The binder covered a largely helical surface of the target, where aromatic and leucine side chains lay among charged residues and flanking loops. The target was a carboxymuconolactone decarboxylase family protein from Burkholderiales, and the binder was a two-helix minibinder of 68 residues.

Target sequence: MSLRIGETAGRPYRIAETDMTPAQADLVNRIRTGPRKDLPVNMEIWLHSPEFAEVANRFAEYVGHLAPMTRRVKEITILVVAAYWNSAFEWFWHERLGSELGLTSEQLATLKTRQFTRFDNEIEQAAYDLAVGLMEKRNVDDELHRRAVRVLGHQGVSDLVGLIGLYTMVAFSLDFYRVPVPD

Starting binder sequence: STPDDRLWAFLFRELKRLEGISKKLKDQLKAEIAADGDPNSPRAEKLQAKIAVLRKKIIKVIDAMHHQ

Predicted starting complex, target first:
């Protein structure tokens, strides 16, 4: 038995396809034909609220796949969020993605322990600093504000805030259902 | 198990298999550089190329399982 979602000691959240309402089935079909190709765990959870899941899916498709952020910027940001909320499920997957995208073991270690992390790329550093500033410090001072706007632009700042918010929603949902980490 | 359960189990085993190979190649690369002192030697570069191919495969498997 694999440690697949919904088949472990966690809390049940999966809706069997035969039990779906037409609204749920329609949304599932549209997600499967969209950029993500299938439902992540958070969408299986949100599907219980199909109107919320509809809006959240469009949000996730934008920040996850369409926004002009590089994949490294997205993974760095997601790792900041996962470490902050202690989301082991998100950390498991996104640490692996980050490693394959070239984040060093040192960078991953300091991200995990919420210690300062250095990036050689100016955009990556600004995104990281902003995410930490918003989440950890709850203070984006004038220097960080000006630097974030200069480096990321107003659109980049809004997109990054969106990504932070999305993965906070994911972290809360996974925690509520005690979704197990794959092993 | 359902067809989705079987696919997930297959992908998870494949992920673990690929990660194991990648670790062995990375350990070999570290040993080659330590012995030779040249990260750009033909042997080191061949190992780096193999690791790069595995990186792409591993990312694809993760994306297929995670769907984020």
């Amino acid at each position: 038995m694999s440690l697949r979602i919904g088949e472990t000691a966690g809390r049940p959240y999966r809706i069997a396809e035969t039990d779906m309402t037409p609204a749920q089935a329609d949304l599932v079909n549209r997600i499967r034909t969209g950029p993500r190709k299938d439902l992540p765990v958070n969408m299986e959870i949100w599907l219980h609220s199909p109107e919320f899941a509809e809006v959240a899916n469009r949000f996730a498709e934008y920040v996850g796949h369409l926004a002009p952020m590089t994949r490294r910027v997205k993974e760095i940001t997601i790792l900041v969020v996962a470490a902050y909320w202690n989301s082991a499920f998100e950390w498991f997957w996104h640490e692996r993605l980050g490693s394959e995208l070239g984040l060093t073991s040192e960078q991953l270690a300091t991200l995990k322990t919420r210690q300062f992390t250095r990036f050689d790329n100016e955009i990556e550093q600004a995104a990281y600093d902003l995410a930490v500033g918003l989440m950890e410090k709850r203070n984006v001072d004038d220097e960080l504000h000006r630097r974030a706007v200069r480096v990321l632009g107003h659109q980049g700042v809004s997109d990054l805030v969106g990504l932070i918010g999305l993965y906070t929603m994911v972290a809360f949902s996974l925690d509520f259902y005690r979704v197990p980490v794959p092993d | 198990s359902t067809p989705d359960d079987r696919l997930w189990a297959f992908l998870f085993r494949e992920l673990k298999r690929l990660e194991g190979i990648s670790k062995k190649l990375k350990d070999q690369l570290k040993a080659e550089i330590a012995a030779d002192g040249d990260p750009n030697s033909p042997r080191a570069e061949k190992l780096q190329a193999k690791i790069a191919v595995l990186r792409k495969k591993i990312i694809k498997v993760i994306d297929a399982m995670h769907h984020q």

All structures were modelled and all binding effects predicted from those models, with nothing measured. Every mutation was in the binder.

## Design 1: H66M

Predicted engagement of the target waned with H66M. In the starting design, this histidine in the binder's C-terminal loop lay against target W93 and H94. The methionine variant could not be placed reliably, suggesting that a flat ring suited these aromatic neighbours better than a flexible chain. H66 stayed.

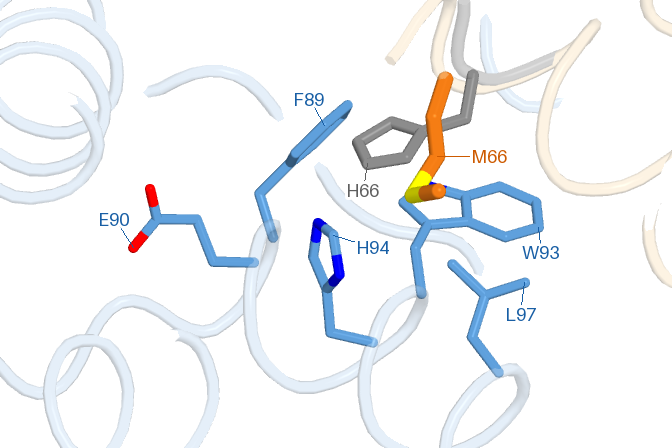
H66M near target W93 and H94, with the old side chain gray, the new one orange and target residues blue. In every panel, a dashed line is a polar contact in that particular model; the text counts only contacts that most of the models share.

## Design 2: D4A and M65L

With D4A and M65L, the binder was predicted to hold the target more firmly. Position 4, in helix 1, only grazed the target, at R4 before and R36 after. In helix 2, leucine kept methionine's contact with target W93, which binder F12 now also reached. Leucine may have fitted the ring more snugly, but neither mutation was tested alone. Both were carried forward.

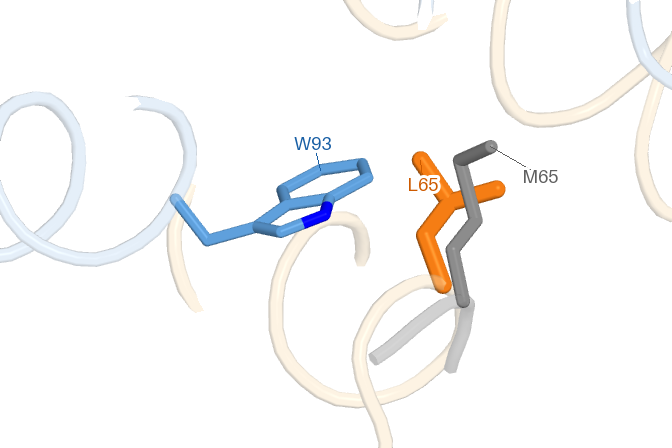
M65L beside target W93.

## Design 3: E19Q and I62L

The E19Q/I62L mutant looked like a large step backward in the predictions. Binder E19, in helix 1, had formed a salt bridge with target R96, while I62, in helix 2, had nestled against target W93, R96 and L97. No convincing binding mode remained. The lost charge, the altered branching or both could have been responsible.

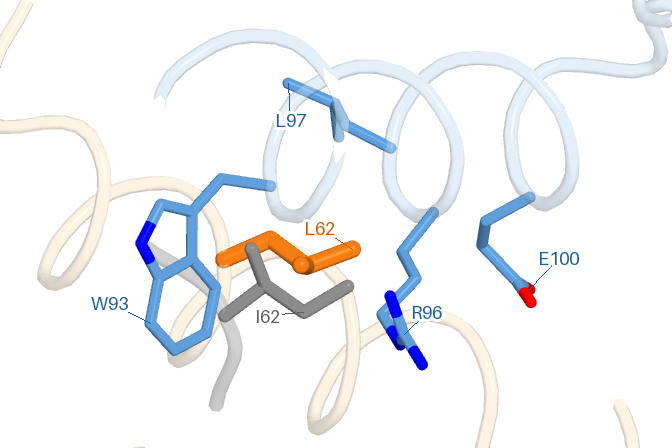
I62L among target W93, R96, L97 and E100.

## Design 4: F12Q, I62Y and H66L

Computed binding by the F12Q/I62Y/H66L variant trailed far behind that of the best design so far. All three original residues had touched target W93, and F12, in helix 1, had also met target F92, P182 and D183. The variant's placement was uncertain. Glutamine added polarity, tyrosine added bulk and leucine removed a hydrogen bond to target H94, so each was a plausible cause.

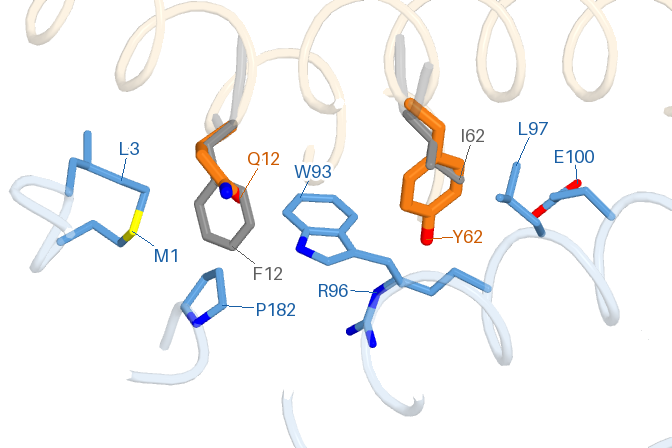
I62Y and F12Q laid onto the earlier pose, near target W93, R96, L97 and P182.

## Design 5: D5V and L15R

The D5V/L15R design was annotated as probably a much worse binder. In helix 1, D5 had paired with target R4 close to the like-charged target E7, and L15 had brushed target W93. No dependable complex emerged. Arginine may have brought an unwelcome charge to the nonpolar patch, though its effect could not be separated from valine's.

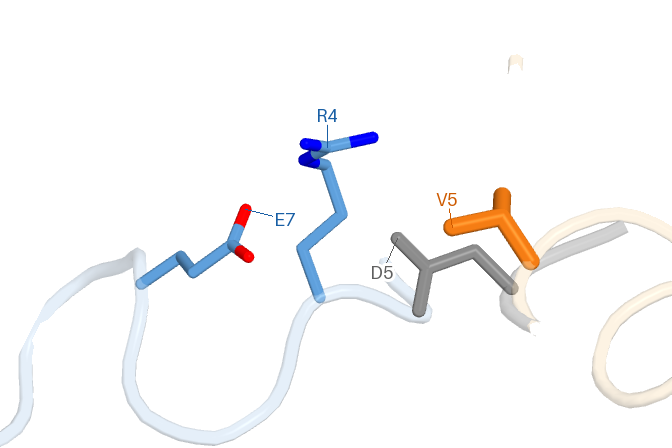
D5V laid onto the earlier pose, beside target R4 and E7.

## Design 6: Q68N

The modelled interface for Q68N was about as good as that of the best design so far. The terminal glutamine had hydrogen-bonded to target N42 and E90. The shorter asparagine instead leaned on and hydrogen-bonded to target Y167, while its backbone bonded to target H65. One set of polar contacts apparently substituted for another, and Q68 stayed.

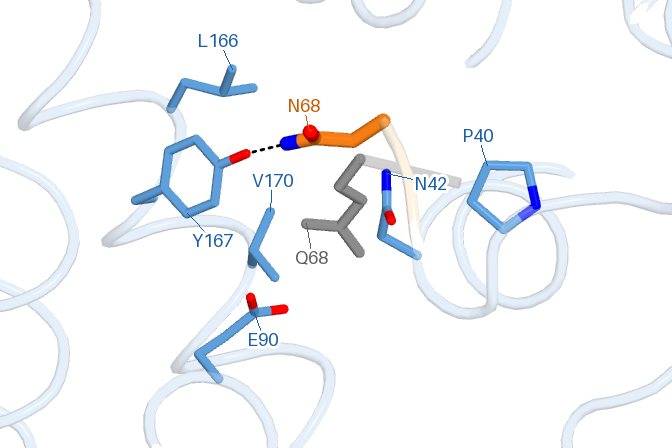
Q68N among target P40, N42, E90 and Y167.

## Design 7: A9I and K16I

Predicted engagement fell sharply with A9I and K16I. In helix 1, A9 had made no lasting target contact, and K16 had sat near the like-charged target R96. Removing that repulsion might have helped, yet the variant found no clear position on the target. The contacts did not explain the loss.

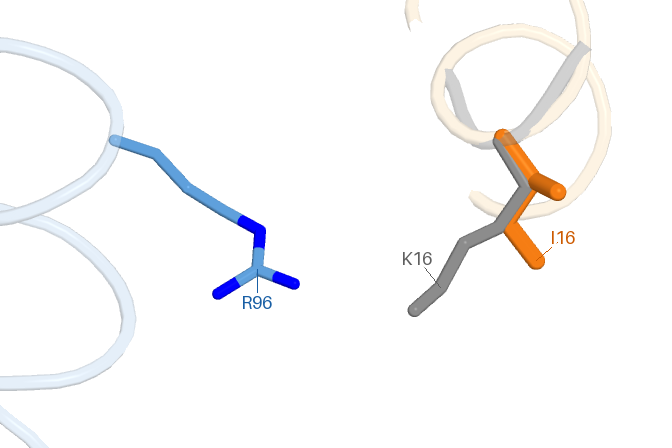
K16I laid onto the earlier pose, beside target R96.

## Design 8: D5I, F12R and D63A

With D5I, F12R and D63A, the binder was expected to hold the target far less firmly. The mutations removed the salt bridges from D5 to target R4 and from D63, in helix 2, to target R71. They also put a charge where F12 had met target F92 and W93. The complex could not be modelled with confidence, and no single cause was isolated.

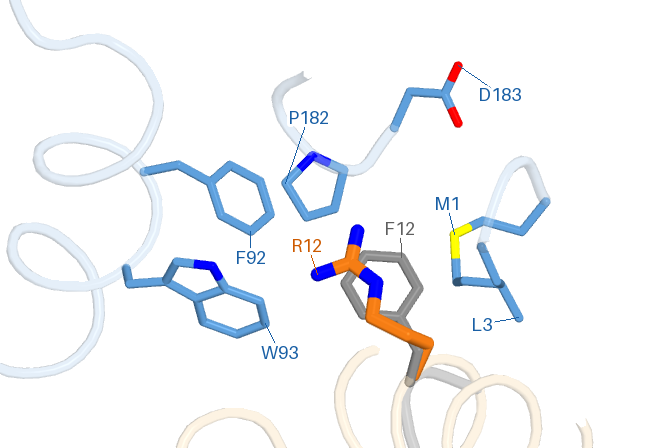
F12R laid onto the earlier pose, among target F92, W93, P182 and D183.

## Design 9: F12R, H67Y and Q68K

The F12R/H67Y/Q68K mutant looked like a step backward in the predictions. The binder shifted, and R12 made a hydrogen bond to the backbone of target D183 in place of phenylalanine's broad packing. Y67 kept histidine's contact with target P40, while K68 lost the bonds to target N42 and E90 and only skimmed target D38, L39 and E44. The losses at binder positions 12 and 68 could both have contributed.

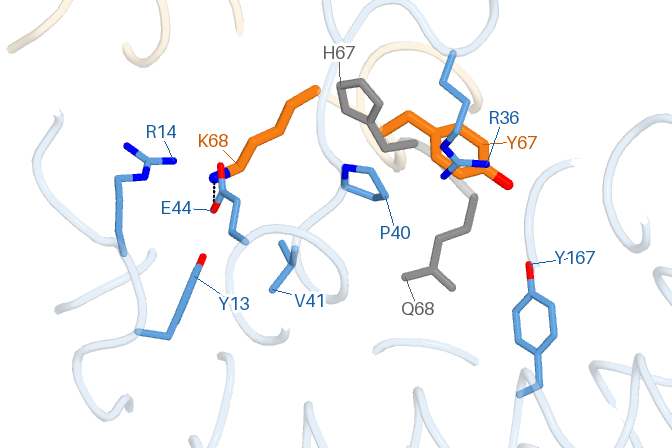
Q68K and H67Y near target P40, E44 and Y167, with the old binder laid onto the new pose.

## Design 10: H67Y

Computed binding by the H67Y variant resembled that of the best design so far. Tyrosine extended this loop position's contact from target P40 to D38 and L39, and the backbone of binder Q68 gained a hydrogen bond to target H65. The extra contact brought no clear benefit, so H67 stayed. This also pointed to the other two mutations as the likelier problem in design 9.

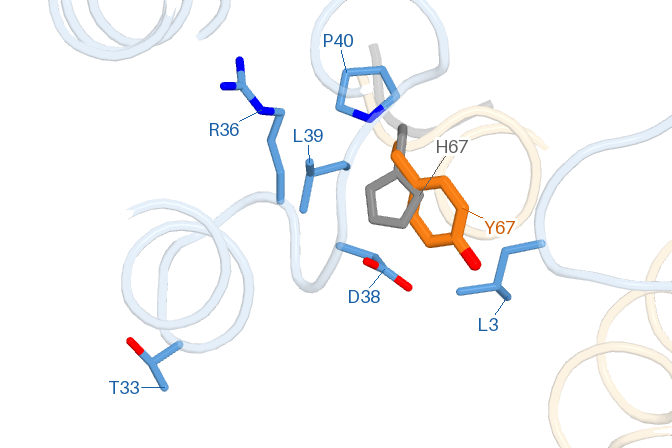
H67Y beside target D38, L39 and P40.

## Design 11: D5G

The D5G design was annotated as probably a better binder. Aspartate had formed a salt bridge with target R4 but also lay near the acidic target E7, whereas glycine made no lasting contact. Relief of repulsion may have outweighed the lost bridge in this background. The earlier D5V and D5I had removed the charge too, but their accompanying mutations could have masked any benefit. D5G was carried forward.

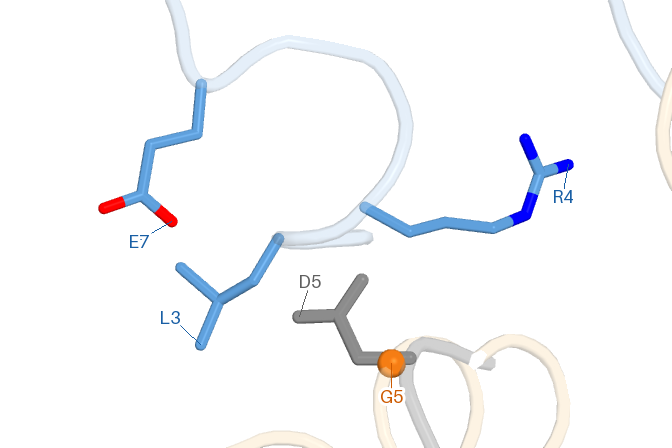
D5G near target L3, R4 and E7.

## Design 12: H67P

The modelled interface for H67P was likely better than that of the best design so far. Histidine had rested on target D38 and P40, and proline here touched only D38. Elsewhere, binder H66 gained a hydrogen bond to target H94, and binder R55 gained one to the backbone of target E100. Proline restricts the backbone and may have steadied the loop in a useful shape. It was kept.

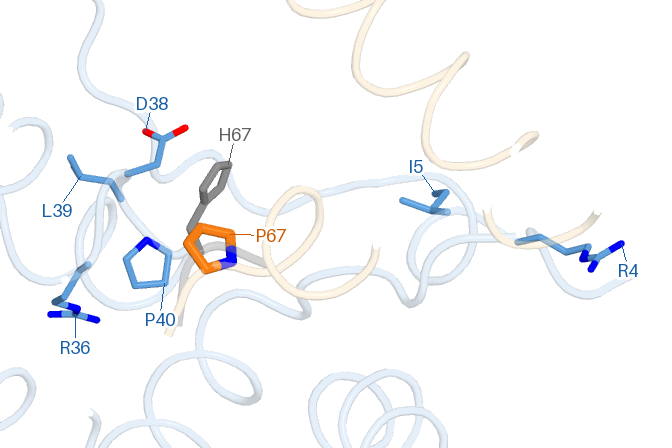
H67P beside target D38, L39 and P40.

## Design 13: F12L and L65E

Predicted engagement dropped steeply with F12L and L65E. Binder F12 had spanned target F92, W93, P182 and D183, and binder L65 had also lain on W93. The variant had no reliable bound arrangement. Losing the aromatic ring, setting a carboxylate against tryptophan or both may have disrupted this patch.

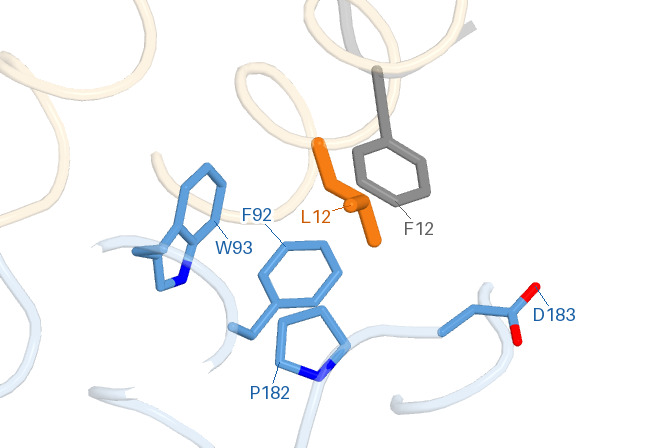
F12L among target F92, W93, P182 and D183.

## Design 14: G5D, K26Q and E45K

With G5D, K26Q and E45K, the binder was predicted to grip the target more firmly. The restored D5 now only grazed target R14, without its earlier closeness to target E7. K26Q, in helix 1, removed faint contacts with target S99 and E100, while position 45, in helix 2, had no stable contact before or after. Binder R55 exchanged its hydrogen bond to the backbone of target E100 for a salt bridge with that residue. That may have helped, but no one mutation could be credited. All three were carried forward.

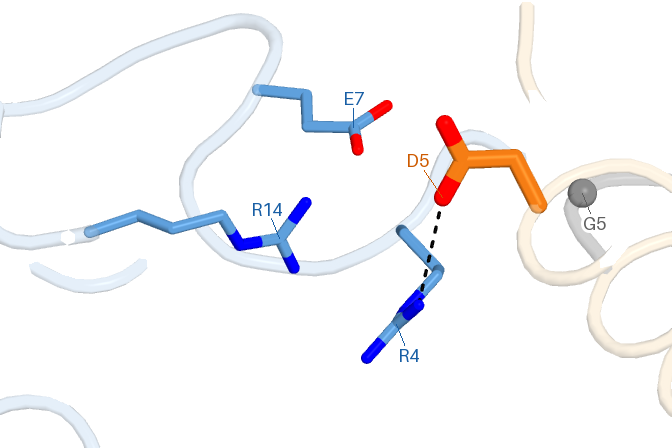
G5D near target R4, E7 and R14.

## Design 15: W8D, R55H and I62M

The W8D/R55H/I62M mutant looked like a major setback in the predictions. Binder W8, in helix 1, had covered target R4, W93 and P182. In helix 2, R55 had paired with target E100, and I62 had sat against target W93, R96 and L97. The binder could no longer be positioned with confidence, perhaps because a large ring, a salt bridge and a branched side chain were lost together.

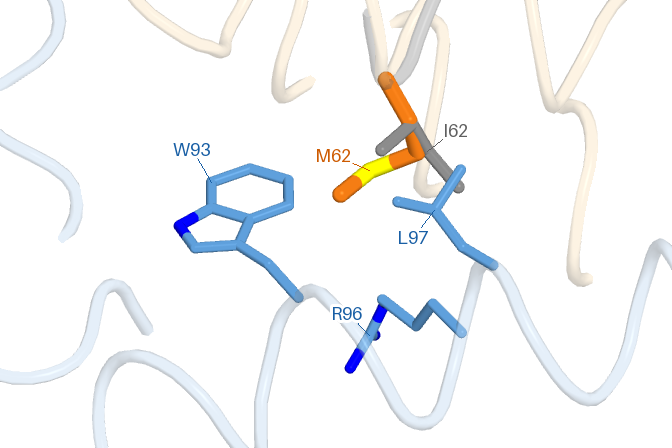
I62M laid onto the earlier pose, among target W93, R96 and L97.

## Design 16: R55P

Computed binding by the R55P variant was close to that of the best design so far. Proline lost the salt bridge with target E100 but still lay against that residue, suggesting that the bridge was dispensable and was a doubtful explanation for design 14. Although proline often disturbs helices, it appeared to be tolerated here. R55 stayed.

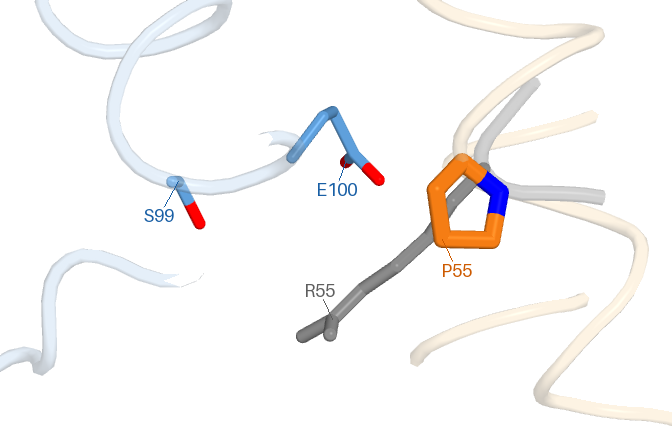
R55P beside target S99 and E100.

## The final design

Design 14 was the best overall and was predicted to bind far better than the start. It carried D4A, K26Q, E45K, M65L and H67P, with aspartate back at position 5.

Final binder sequence: STPADRLWAFLFRELKRLEGISKKLQDQLKAEIAADGDPNSPRAKKLQAKIAVLRKKIIKVIDALHPQ

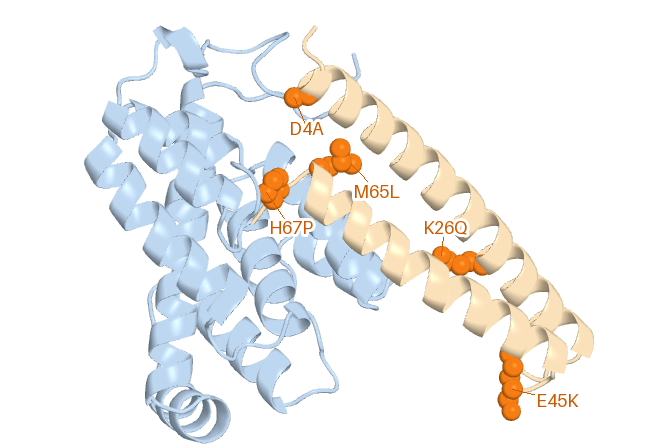
The final complex, with the target pale blue, the binder pale orange and side chains that differ from the start as orange spheres.

## What the predictions favored

The predictions favored a nonpolar cluster around target W93, with aromatic W8 and F12 and aliphatic L15, I62 and L65 on the binder. Binder I58 and I59 extended this surface toward target E100 and L101. Acidic binder residues E19 and D63 flanked it, pairing with target R96 and R71, although neither was tested alone.

In the binder's terminal loop, the preference was for histidine at 66, against target W93 and H94, and proline at 67. Position 68 accepted either amide side chain, and positions 5 and 55 did not need their salt bridges. The changes to avoid were methionine at 66, the A9I/K16I pair and combinations that put charge into the cluster or reshaped F12 or I62, even with another hydrophobic side chain.